Substitutions in an antibody Fv modelled against a Rop-like protein from Bradyrhizobium

The starting design is an antibody Fv that lies along the helices of its target, a Rop-like protein from Bradyrhizobium. All structures, and all judgments of whether binding rises, falls or holds steady, come from computation rather than measurement.

Target: MSDEDLKHLMNAREALVHKRLTWAQAIASSDAPDNAIRSIVEVQRAIEVVDFAIEELEQAELDEELAEDEEDNS

Starting design: VH: QVQLQESGPGLVAPSQSLSITCTVSGFSLSKNNVNWVRQPPGKGLEWLGMILGNGGKGYNSALKSRLSISKDNSKSQVFLKMNSLHTDDTARYYCARLLSYQLDYWGQGTTVTVSS VL: DIVLTQSPASLSASVGETVTITCRASGNIGERLAWYQQKQGKSPQLLVYYADFLADGVPSRFSGSGSGTQYSLKINSLQPDDFGSYYCQHTRRPPWTFGGGTKLEIK

Here is the predicted structure of the unmutated complex.
């Protein structure tokens, strides 16, 4: 996995956080906010999925980086 | 509610060893990474090392010969040990969680003074 | 090891002003740079990660930028609550060194 893949996930996260704010504003200003409430829940789930993907990429890269350091010290 | 809390000896004599415990809550040590950072009085931050969820470790190369990081996942505790202390090791010691390549939650830190 | 040179070491500014703090890396860090704020007597708090992403809850008057070896933190419309010390840190490869810090004093 590359830095490019990680950057794409972070950009996607930022877009989702912005969309979450938009739905929160719709909830605050709506007489009948049921669709906005459903949408913000779906967006929040999407954020959590993206965070998990970022965590997996980070862990894999850190494992590789620390293995290289151990070789240098042997 | 992610929390980290450091506990250490306070005062230690030169040439002795330092042991600090970081107790975490709100996340699992088997799936998360923890870093150690120190700050001498009135000075900046110095990265000491880290321990990964899977037990992998990385250390500051300047301190590597004196540092050891370990953990007990079942007790939610991370341990920092530093040997051969100098007065220059006087600092506030922090543990912090690594997520998204940054330290997103920090403990309050514990002050260790190395003095005879 | 990668060294971060942070400047200025200190600065004073008035409420409402805009300030910029810089962080120069001794080698390419691929935007793996974070900014932290530390108020006196407190632990550091994350402001910016991966050069230009704001941490959750951080006001939009903070912004990060940069690439390669040159990075900046900009604070628009300074507020009294912004005084303290600011540190950059890279996570390109261990050791994950910090910059020397910038002390920001509000007049």
């Amino acid at each position: 996995m590359s830095d490019e893949d990680l950057k794409h996930l972070m950009n996607a996260r930022e877009a989702l956080v912005h969309k979450r704010l938009t739905w929160a504003q719709a909830i605050a200003s709506s007489d009948a906010p049921d669709n906005a409430i459903r949408s913000i829940v779906e967006v929040q789930r999407a954020i959590e999925v993206v965070d998990f993907a970022i965590e997996e990429l980070e862990q894999a890269e850190l494992d590789e980086e620390l293995a290289e350091d151990e070789e240098d010290n042997s | 509610q992610v929390q980290l809390q450091e506990s250490g000896p306070g005062l230690v004599a030169p040439s002795q060893s330092l042991s600090i415990t970081c107790t975490v809550s709100g996340f699992s040590l088997s799936k998360n990474n923890v870093n150690w950072v120190r700050q001498p009085p009135g000075k900046g931050l110095e990265w000491l090392g880290m321990i990964l969820g899977n037990g992998g470790k990385g250390y500051n190369s300047a301190l590597k010969s004196r540092l050891s990081i370990s953990k007990d996942n079942s007790k939610s505790q991370v341990f920092l040990k530093m040997n051969s202390l100098h007065t220059d090791d006087t600092a506030r010691y922090y543990c912090a969680r690594l997520l998204s390549y940054q330290l997103d939650y920090w403990g309050q830190g514990t002050t260790v003074t190395v003095s005879s | 090891d990668i060294v971060l040179t942070q400047s200025p070491a200190s600065l004073s500014a008035s409420v409402g002003e805009t300030v910029t703090i810089t962080c120069r890396a001794s080698g390419n860090i691929g935007e793996r740079l974070a900014w932290y704020q530390q108020k006196q007597g407190k632990s550091p708090q994350l402001l910016v990660y991966y050069a230009d992403f704001l941490a959750d809850g951080v006001p939009s008057r903070f912004s990060g930028s940069g690439s390669g070896t040159q990075y900046s933190l900009k604070i628009n419309s300074l507020q009294p609550d912004d005084f303290g010390s600011y540190y950059c840190q890279h996570t390109r490869r261990p050791p994950w060194t910090f910059g020397g810090g910038t002390k920001l004093e509000i007049k």

Binder residues are labelled HC (heavy chain) or LC (light chain) and numbered sequentially along each chain; unlabelled residues belong to the target. The HC follows the acidic stretch from Glu55 to Leu66, with HC Tyr101 reaching across to Leu6. The LC covers Lys7 and Met10 with aromatic side chains and forms several salt bridges. The starting design is the first lead, and each trial modifies and is compared with the current lead.

Trial 1 combines HC G56N/Y101F with LC R32K. HC Gly56 grazes Leu66, HC Tyr101 packs against Leu6, Glu58, Glu61 and Leu62 and hydrogen-bonds to Glu61, and LC Arg32 pairs with Asp3 and Glu61. The set is predicted to be harmless. HC Phe101 keeps the packing without the Glu61 bond, and LC Lys32 pairs only with Glu61. A new hydrogen bond from HC Asn56 to Asp63 may offset these losses.

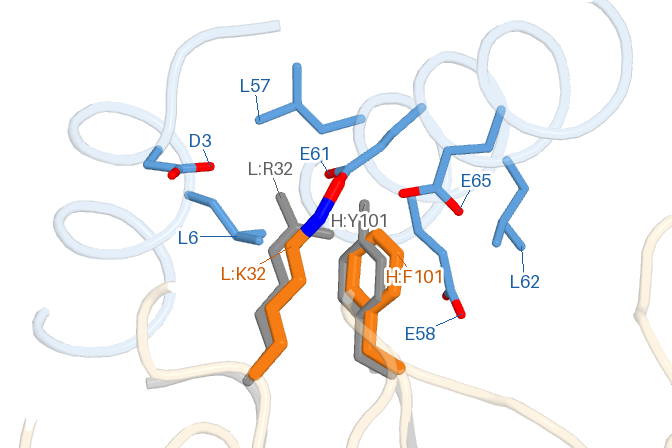
HC Y101F and LC R32K near Asp3, Leu6, Glu58 and Glu61, with old side chains gray, new ones orange and target residues blue. Only one of the repeated predictions is pictured each time, with dashes for its possible hydrogen bonds; the text follows the consensus of the predictions, so the two can differ.

Trial 2 makes HC N33Y/L98M and LC R32G, replacing a hydrogen bond to Gln59, a light touch on Leu62 and two salt bridges, respectively. It scores far below the lead. No reliable pose emerges, so crowding by the tyrosine and loss of the positive charge are only possible causes.

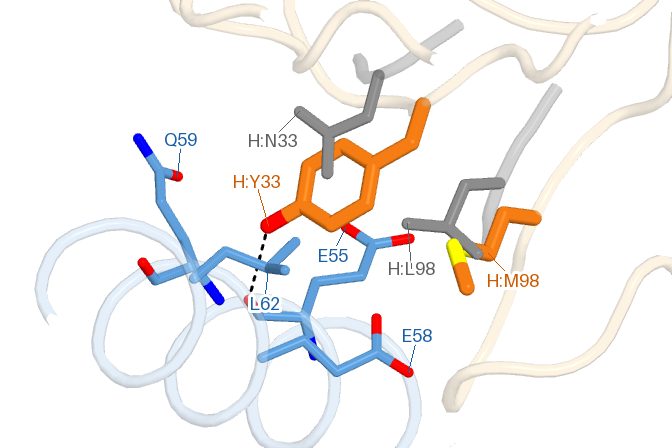
HC N33Y/L98M near Glu58, Gln59 and Leu62.

In trial 3, HC N33T accompanies LC D56S/R93S. HC Asn33 bonds to Gln59, LC Asp56 pairs with Arg13, and LC Arg93 brushes Glu65. The predicted effect is neutral. Threonine preserves the Gln59 bond, and the Arg13 salt bridge disappears, suggesting that it is dispensable.

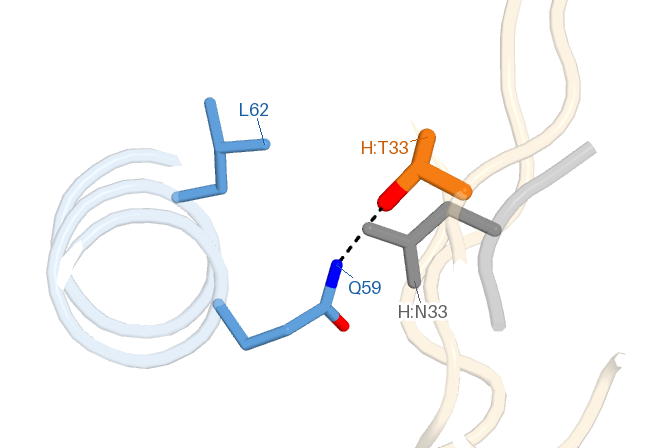
HC N33T beside Gln59 and Leu62.

Trial 4 brings HC N33L/K57W and LC F53E. Besides the Gln59 bond, this alters a marginal contact of HC Lys57 with Leu66 and the packing of LC Phe53 on Lys7, Met10 and Asn11. The calculation disfavors it and gives no dependable pose. Glutamate may be a poor cover for the nonpolar Met10, but the three effects cannot be separated.

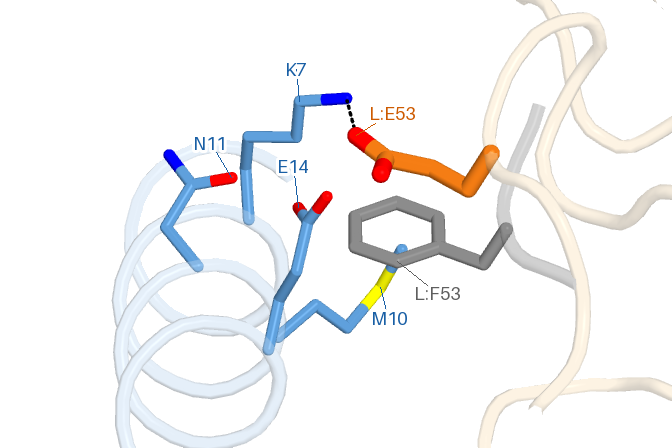
LC F53E near Lys7, Met10, Asn11 and Glu14.

Trial 5 is LC R93K alone, at the arginine that brushes Glu65. It is predicted to be tolerated. Lysine keeps the charge and is equally peripheral.

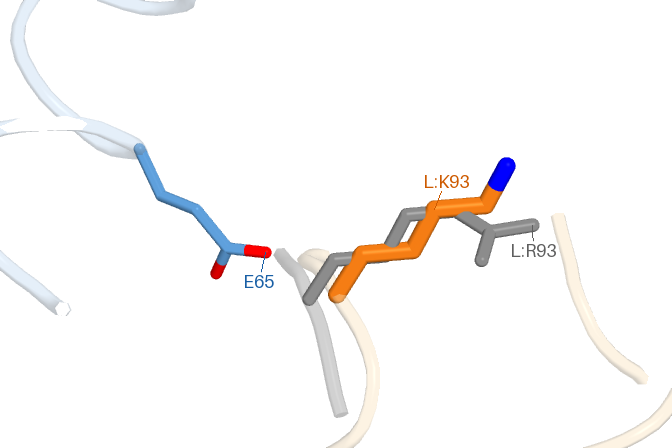
LC R93K beside Glu65.

Trial 6 joins HC L98W/L99A to LC E31A. HC Leu98 grazes Leu62, HC Leu99 rests on Glu55, and LC Glu31 pairs with Lys7. The variant scores level with the lead. HC Trp98 hydrogen-bonds to Glu58, perhaps compensating for the contacts both alanines give up.

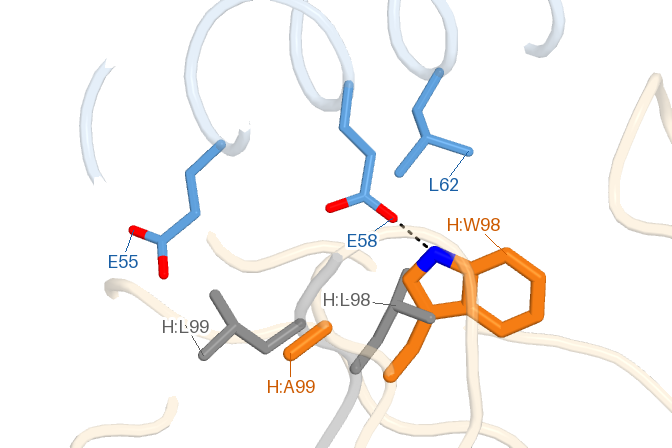
HC L98W/L99A near Glu55, Glu58 and Leu62.

Trial 7, LC Y49M, replaces a framework tyrosine lying on Met10. Predicted binding is essentially unchanged. Methionine also packs there, so a flexible nonpolar side chain can apparently stand in for the ring.

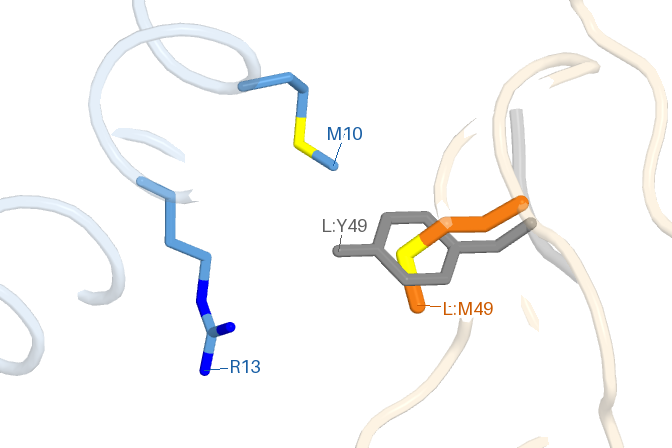
LC Y49M near Met10 and Arg13.

Trial 8, LC Y50G, removes a ring that covers Leu6, Lys7 and Met10. The substitution is predicted to be helpful and enters the lead. Glycine scarcely reaches Met10, but HC Met50 gains packing on Leu62, HC Leu98 on Glu58 and HC Tyr101 on Ile54. The benefit may come from the HC settling more closely against the target.

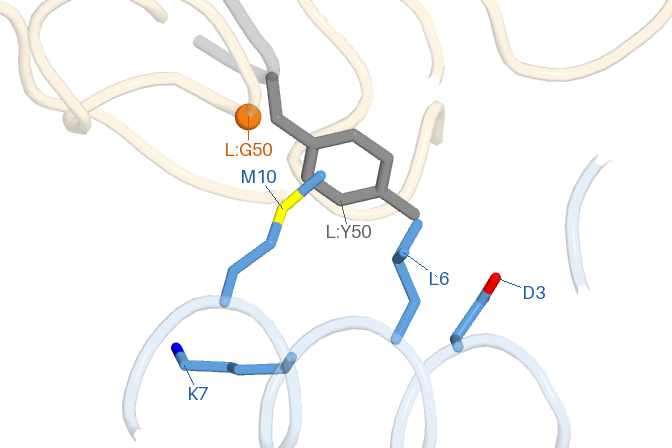
LC Y50G near Leu6, Lys7 and Met10.

Trial 9 makes LC G50Y/D52S/P94L. LC Gly50 grazes Met10, LC Asp52 has no stable contact, and LC Pro94 sits against Leu62, Glu65 and Leu66. It scores above the current lead, and all three substitutions are carried forward. The restored tyrosine regains its packing, LC Ser52 makes no lasting contact, and LC Leu94 packs on Leu62 and Glu65 and adds a backbone hydrogen bond to Glu65. Unlike proline, leucine has a backbone NH to donate, a plausible though unisolated source of the gain. Glycine at LC 50 is evidently not required.

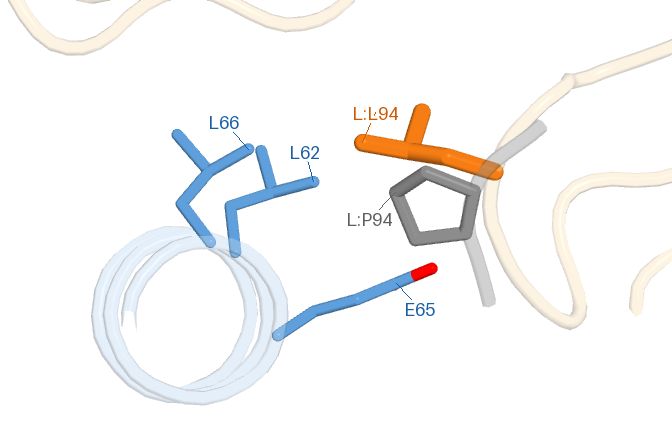
LC P94L beside Leu62, Glu65 and Leu66.

Trial 10 applies HC Y101L and LC R93S/L94V. HC Tyr101 now packs on Leu6, Ile54 and Glu58 and bonds to Glu58 and Glu61, while the LC pair borders Glu65. The predicted effect is negative. LC Val94 retains the backbone bond, but HC Leu101 keeps only packing on Glu58. Losing the ring that spans both helices is a likely cause.

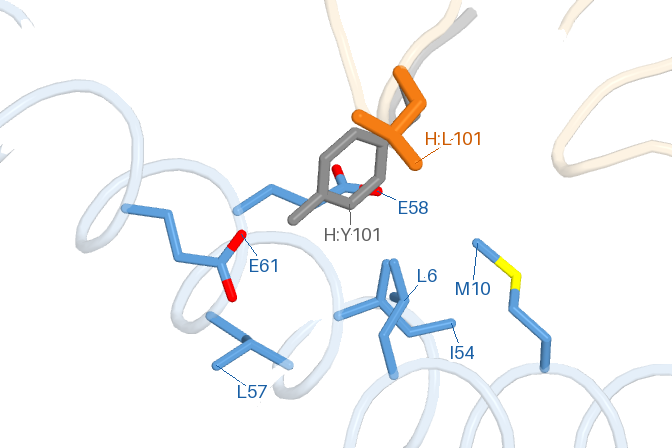
HC Y101L near Leu6, Ile54, Glu58 and Glu61.

Trial 11, LC F53L/R93K/L94I, alters the ring now on Met10 and Glu14, along with the same pair beside Glu65. The calculation finds little difference. LC Leu53 still covers Met10 and LC Ile94 keeps the Glu65 backbone bond, which probably preserves what matters at both sites.

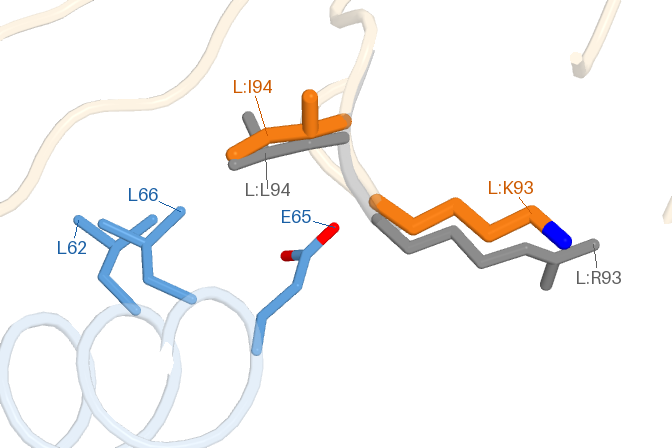
LC R93K/L94I near Leu62, Glu65 and Leu66.

Trial 12 combines HC N33V with LC Y49T/R92K. In this lead HC Asn33 only skims Glu58, Gln59 and Leu62, LC Tyr49 packs on Met10 and bonds to Arg13, and LC Arg92 pairs with Asp3. The combination is predicted to be harmful. HC Val33 packs on Gln59, but both shorter LC side chains largely lose their partners, which may explain the decline.

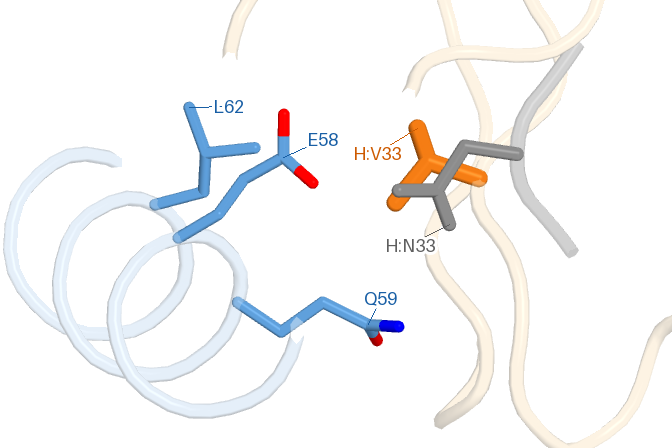
HC N33V near Glu58, Gln59 and Leu62.

Trial 13 makes HC N54L/S100G and LC L94F. HC Asn54 hydrogen-bonds to Asp63, while HC Ser100 and LC Leu94 make backbone bonds to Glu58 and Glu65, respectively. It scores below the lead. HC Gly100 keeps its bond, but the other two are lost, and LC Phe94 packs on Glu65 and Leu66 without reaching Leu62. Either missing bond could contribute.

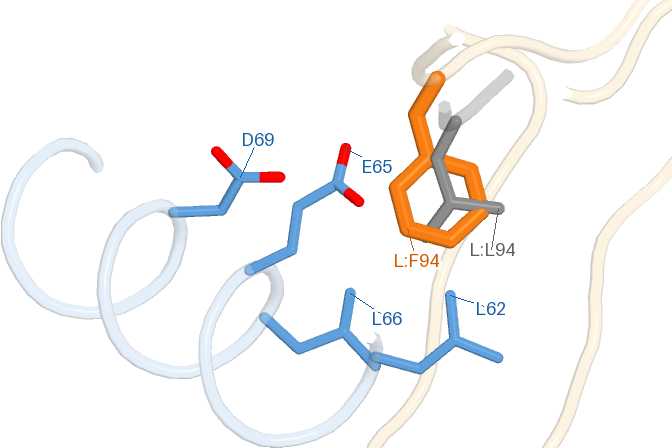
LC L94F near Leu62, Glu65 and Leu66.

Trial 14 introduces HC G58K/L99R and LC R93Y, where the old residues graze Leu66, pack on Glu55 and brush Glu65, respectively. The set is predicted to be damaging. HC Lys58 and HC Arg99 form salt bridges with Asp69 and Glu55, while LC Tyr93 has no steady partner. These contacts do not explain the result.

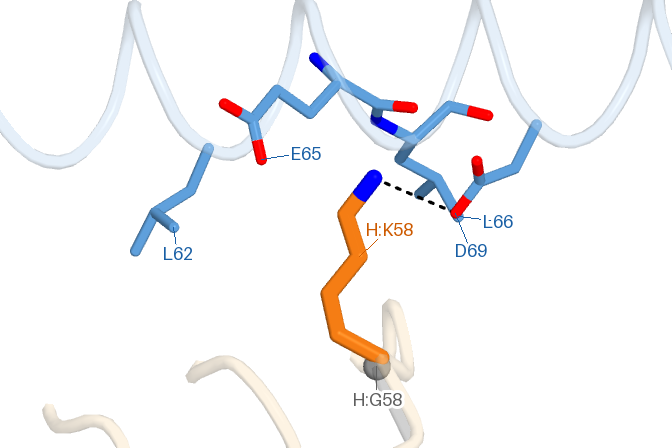
HC G58K near Leu66 and Asp69.

Trial 15 pairs HC S100M with LC G30S/W96Y. HC Ser100 offers only its backbone bond to Glu58, LC Gly30 has no stable contact, and LC Trp96 rests on Leu62. The calculation favors the set, which joins the lead. HC Met100 keeps the bond and extends over Arg13, Asp51, Ile54 and Glu55, and LC Ser30 hydrogen-bonds to Asp3. Together these probably outweigh the slighter contact of LC Tyr96 with Leu62.

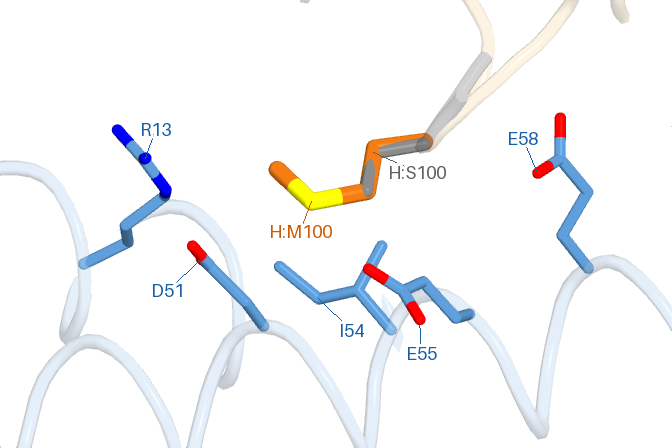
HC S100M among Arg13, Asp51, Ile54, Glu55 and Glu58.

Trial 16, HC K31N/Y101F/Q102K, changes two residues without steady contacts and the tyrosine bonded to Glu58 and Glu61. It is predicted to be tolerated. HC Phe101 retains the packing and its backbone bond to Glu58, again suggesting that the ring matters more than the hydroxyl.

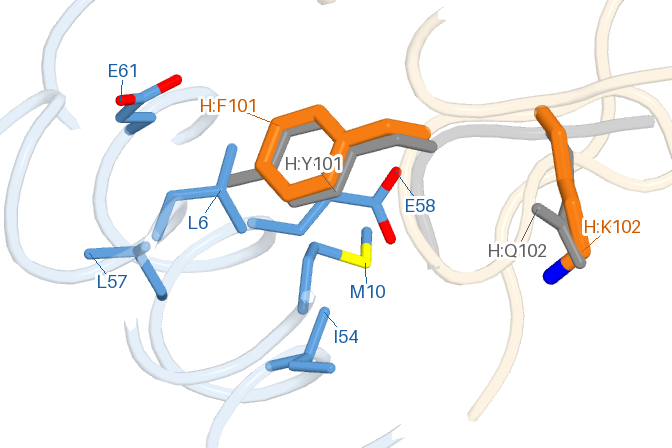
HC Y101F/Q102K with Leu6, Ile54, Glu58 and Glu61.

Trial 17 combines HC S30A/Y101F with LC S30D. HC Ser30 has no stable partner, HC Tyr101 sits as before, and LC Ser30 bonds to Asp3. The variant scores below the lead. LC Asp30 puts a negative charge next to Asp3. Since HC Y101F appears in two neutral trials, this repulsion is the likelier cause.

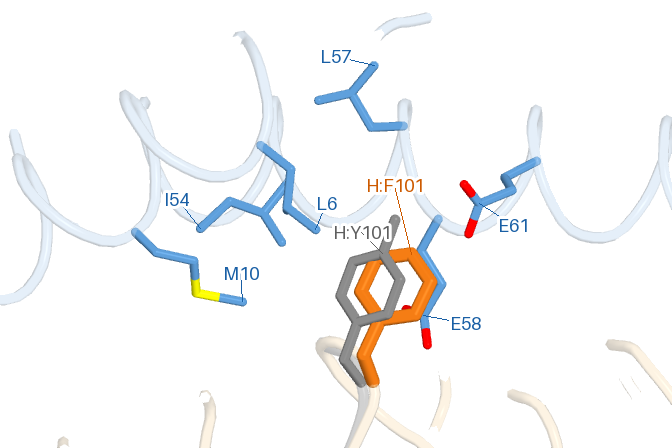
HC Y101F near Leu6, Glu58 and Glu61.

Trial 18 makes HC G58F/M100R and LC Y50W. HC Gly58 grazes Leu66, HC Met100 covers the patch around Ile54, and LC Tyr50 lies on Leu6, Lys7 and Met10. The predicted effect is neutral. HC Phe58 packs on Glu65 and Leu66, and LC Trp50 keeps the tyrosine's contacts. HC Arg100 still packs on Ile54 and pairs with Asp51 and Glu55, but repulsion from Arg13 may cancel that gain.

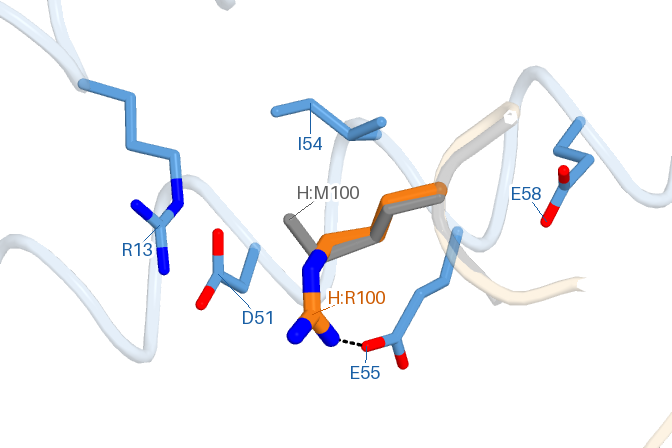
HC M100R among Arg13, Asp51, Ile54 and Glu55.

The best design is the lead from trial 15, carrying HC S100M and LC G30S/D52S/P94L/W96Y. It scores far above the starting design, and its interface is predicted with confidence.

Final design: VH: QVQLQESGPGLVAPSQSLSITCTVSGFSLSKNNVNWVRQPPGKGLEWLGMILGNGGKGYNSALKSRLSISKDNSKSQVFLKMNSLHTDDTARYYCARLLMYQLDYWGQGTTVTVSS VL: DIVLTQSPASLSASVGETVTITCRASGNISERLAWYQQKQGKSPQLLVYYASFLADGVPSRFSGSGSGTQYSLKINSLQPDDFGSYYCQHTRRLPYTFGGGTKLEIK

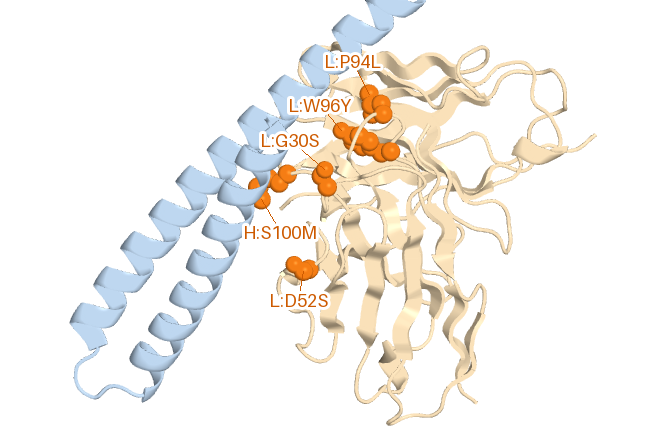
The whole final complex, with the target pale blue, the binder pale orange and side chains that differ from the start as orange spheres.

The predictions favor a binder that covers this target's nonpolar patches and offers hydrogen-bond donors to the surrounding acids, although most positions were varied only in combination. At the center, they favor an aromatic ring at HC 101 against Leu6, Ile54 and Glu58, and a long side chain, methionine or arginine, at HC 100. Toward Leu62 and Glu65, they favor leucine or isoleucine at LC 94 with its backbone bond, and HC Asn54 to meet Asp63. Met10 suits sizeable nonpolar residues at LC 49 and 53, while LC 50 accommodates tyrosine, tryptophan or even glycine. Around Asp3 and Glu61, the preferred arrangement is serine at LC 30, a positive charge at LC 32 and arginine at LC 92.

Features to avoid, judging from the disfavored combinations, include acidic residues at LC 30 or 53, leucine at HC 101, glycine at LC 32, phenylalanine at LC 94, and nonpolar or bulky replacements for the small polar residue at HC 33. Extra salt bridges do not reliably improve predicted binding, even on this acidic surface.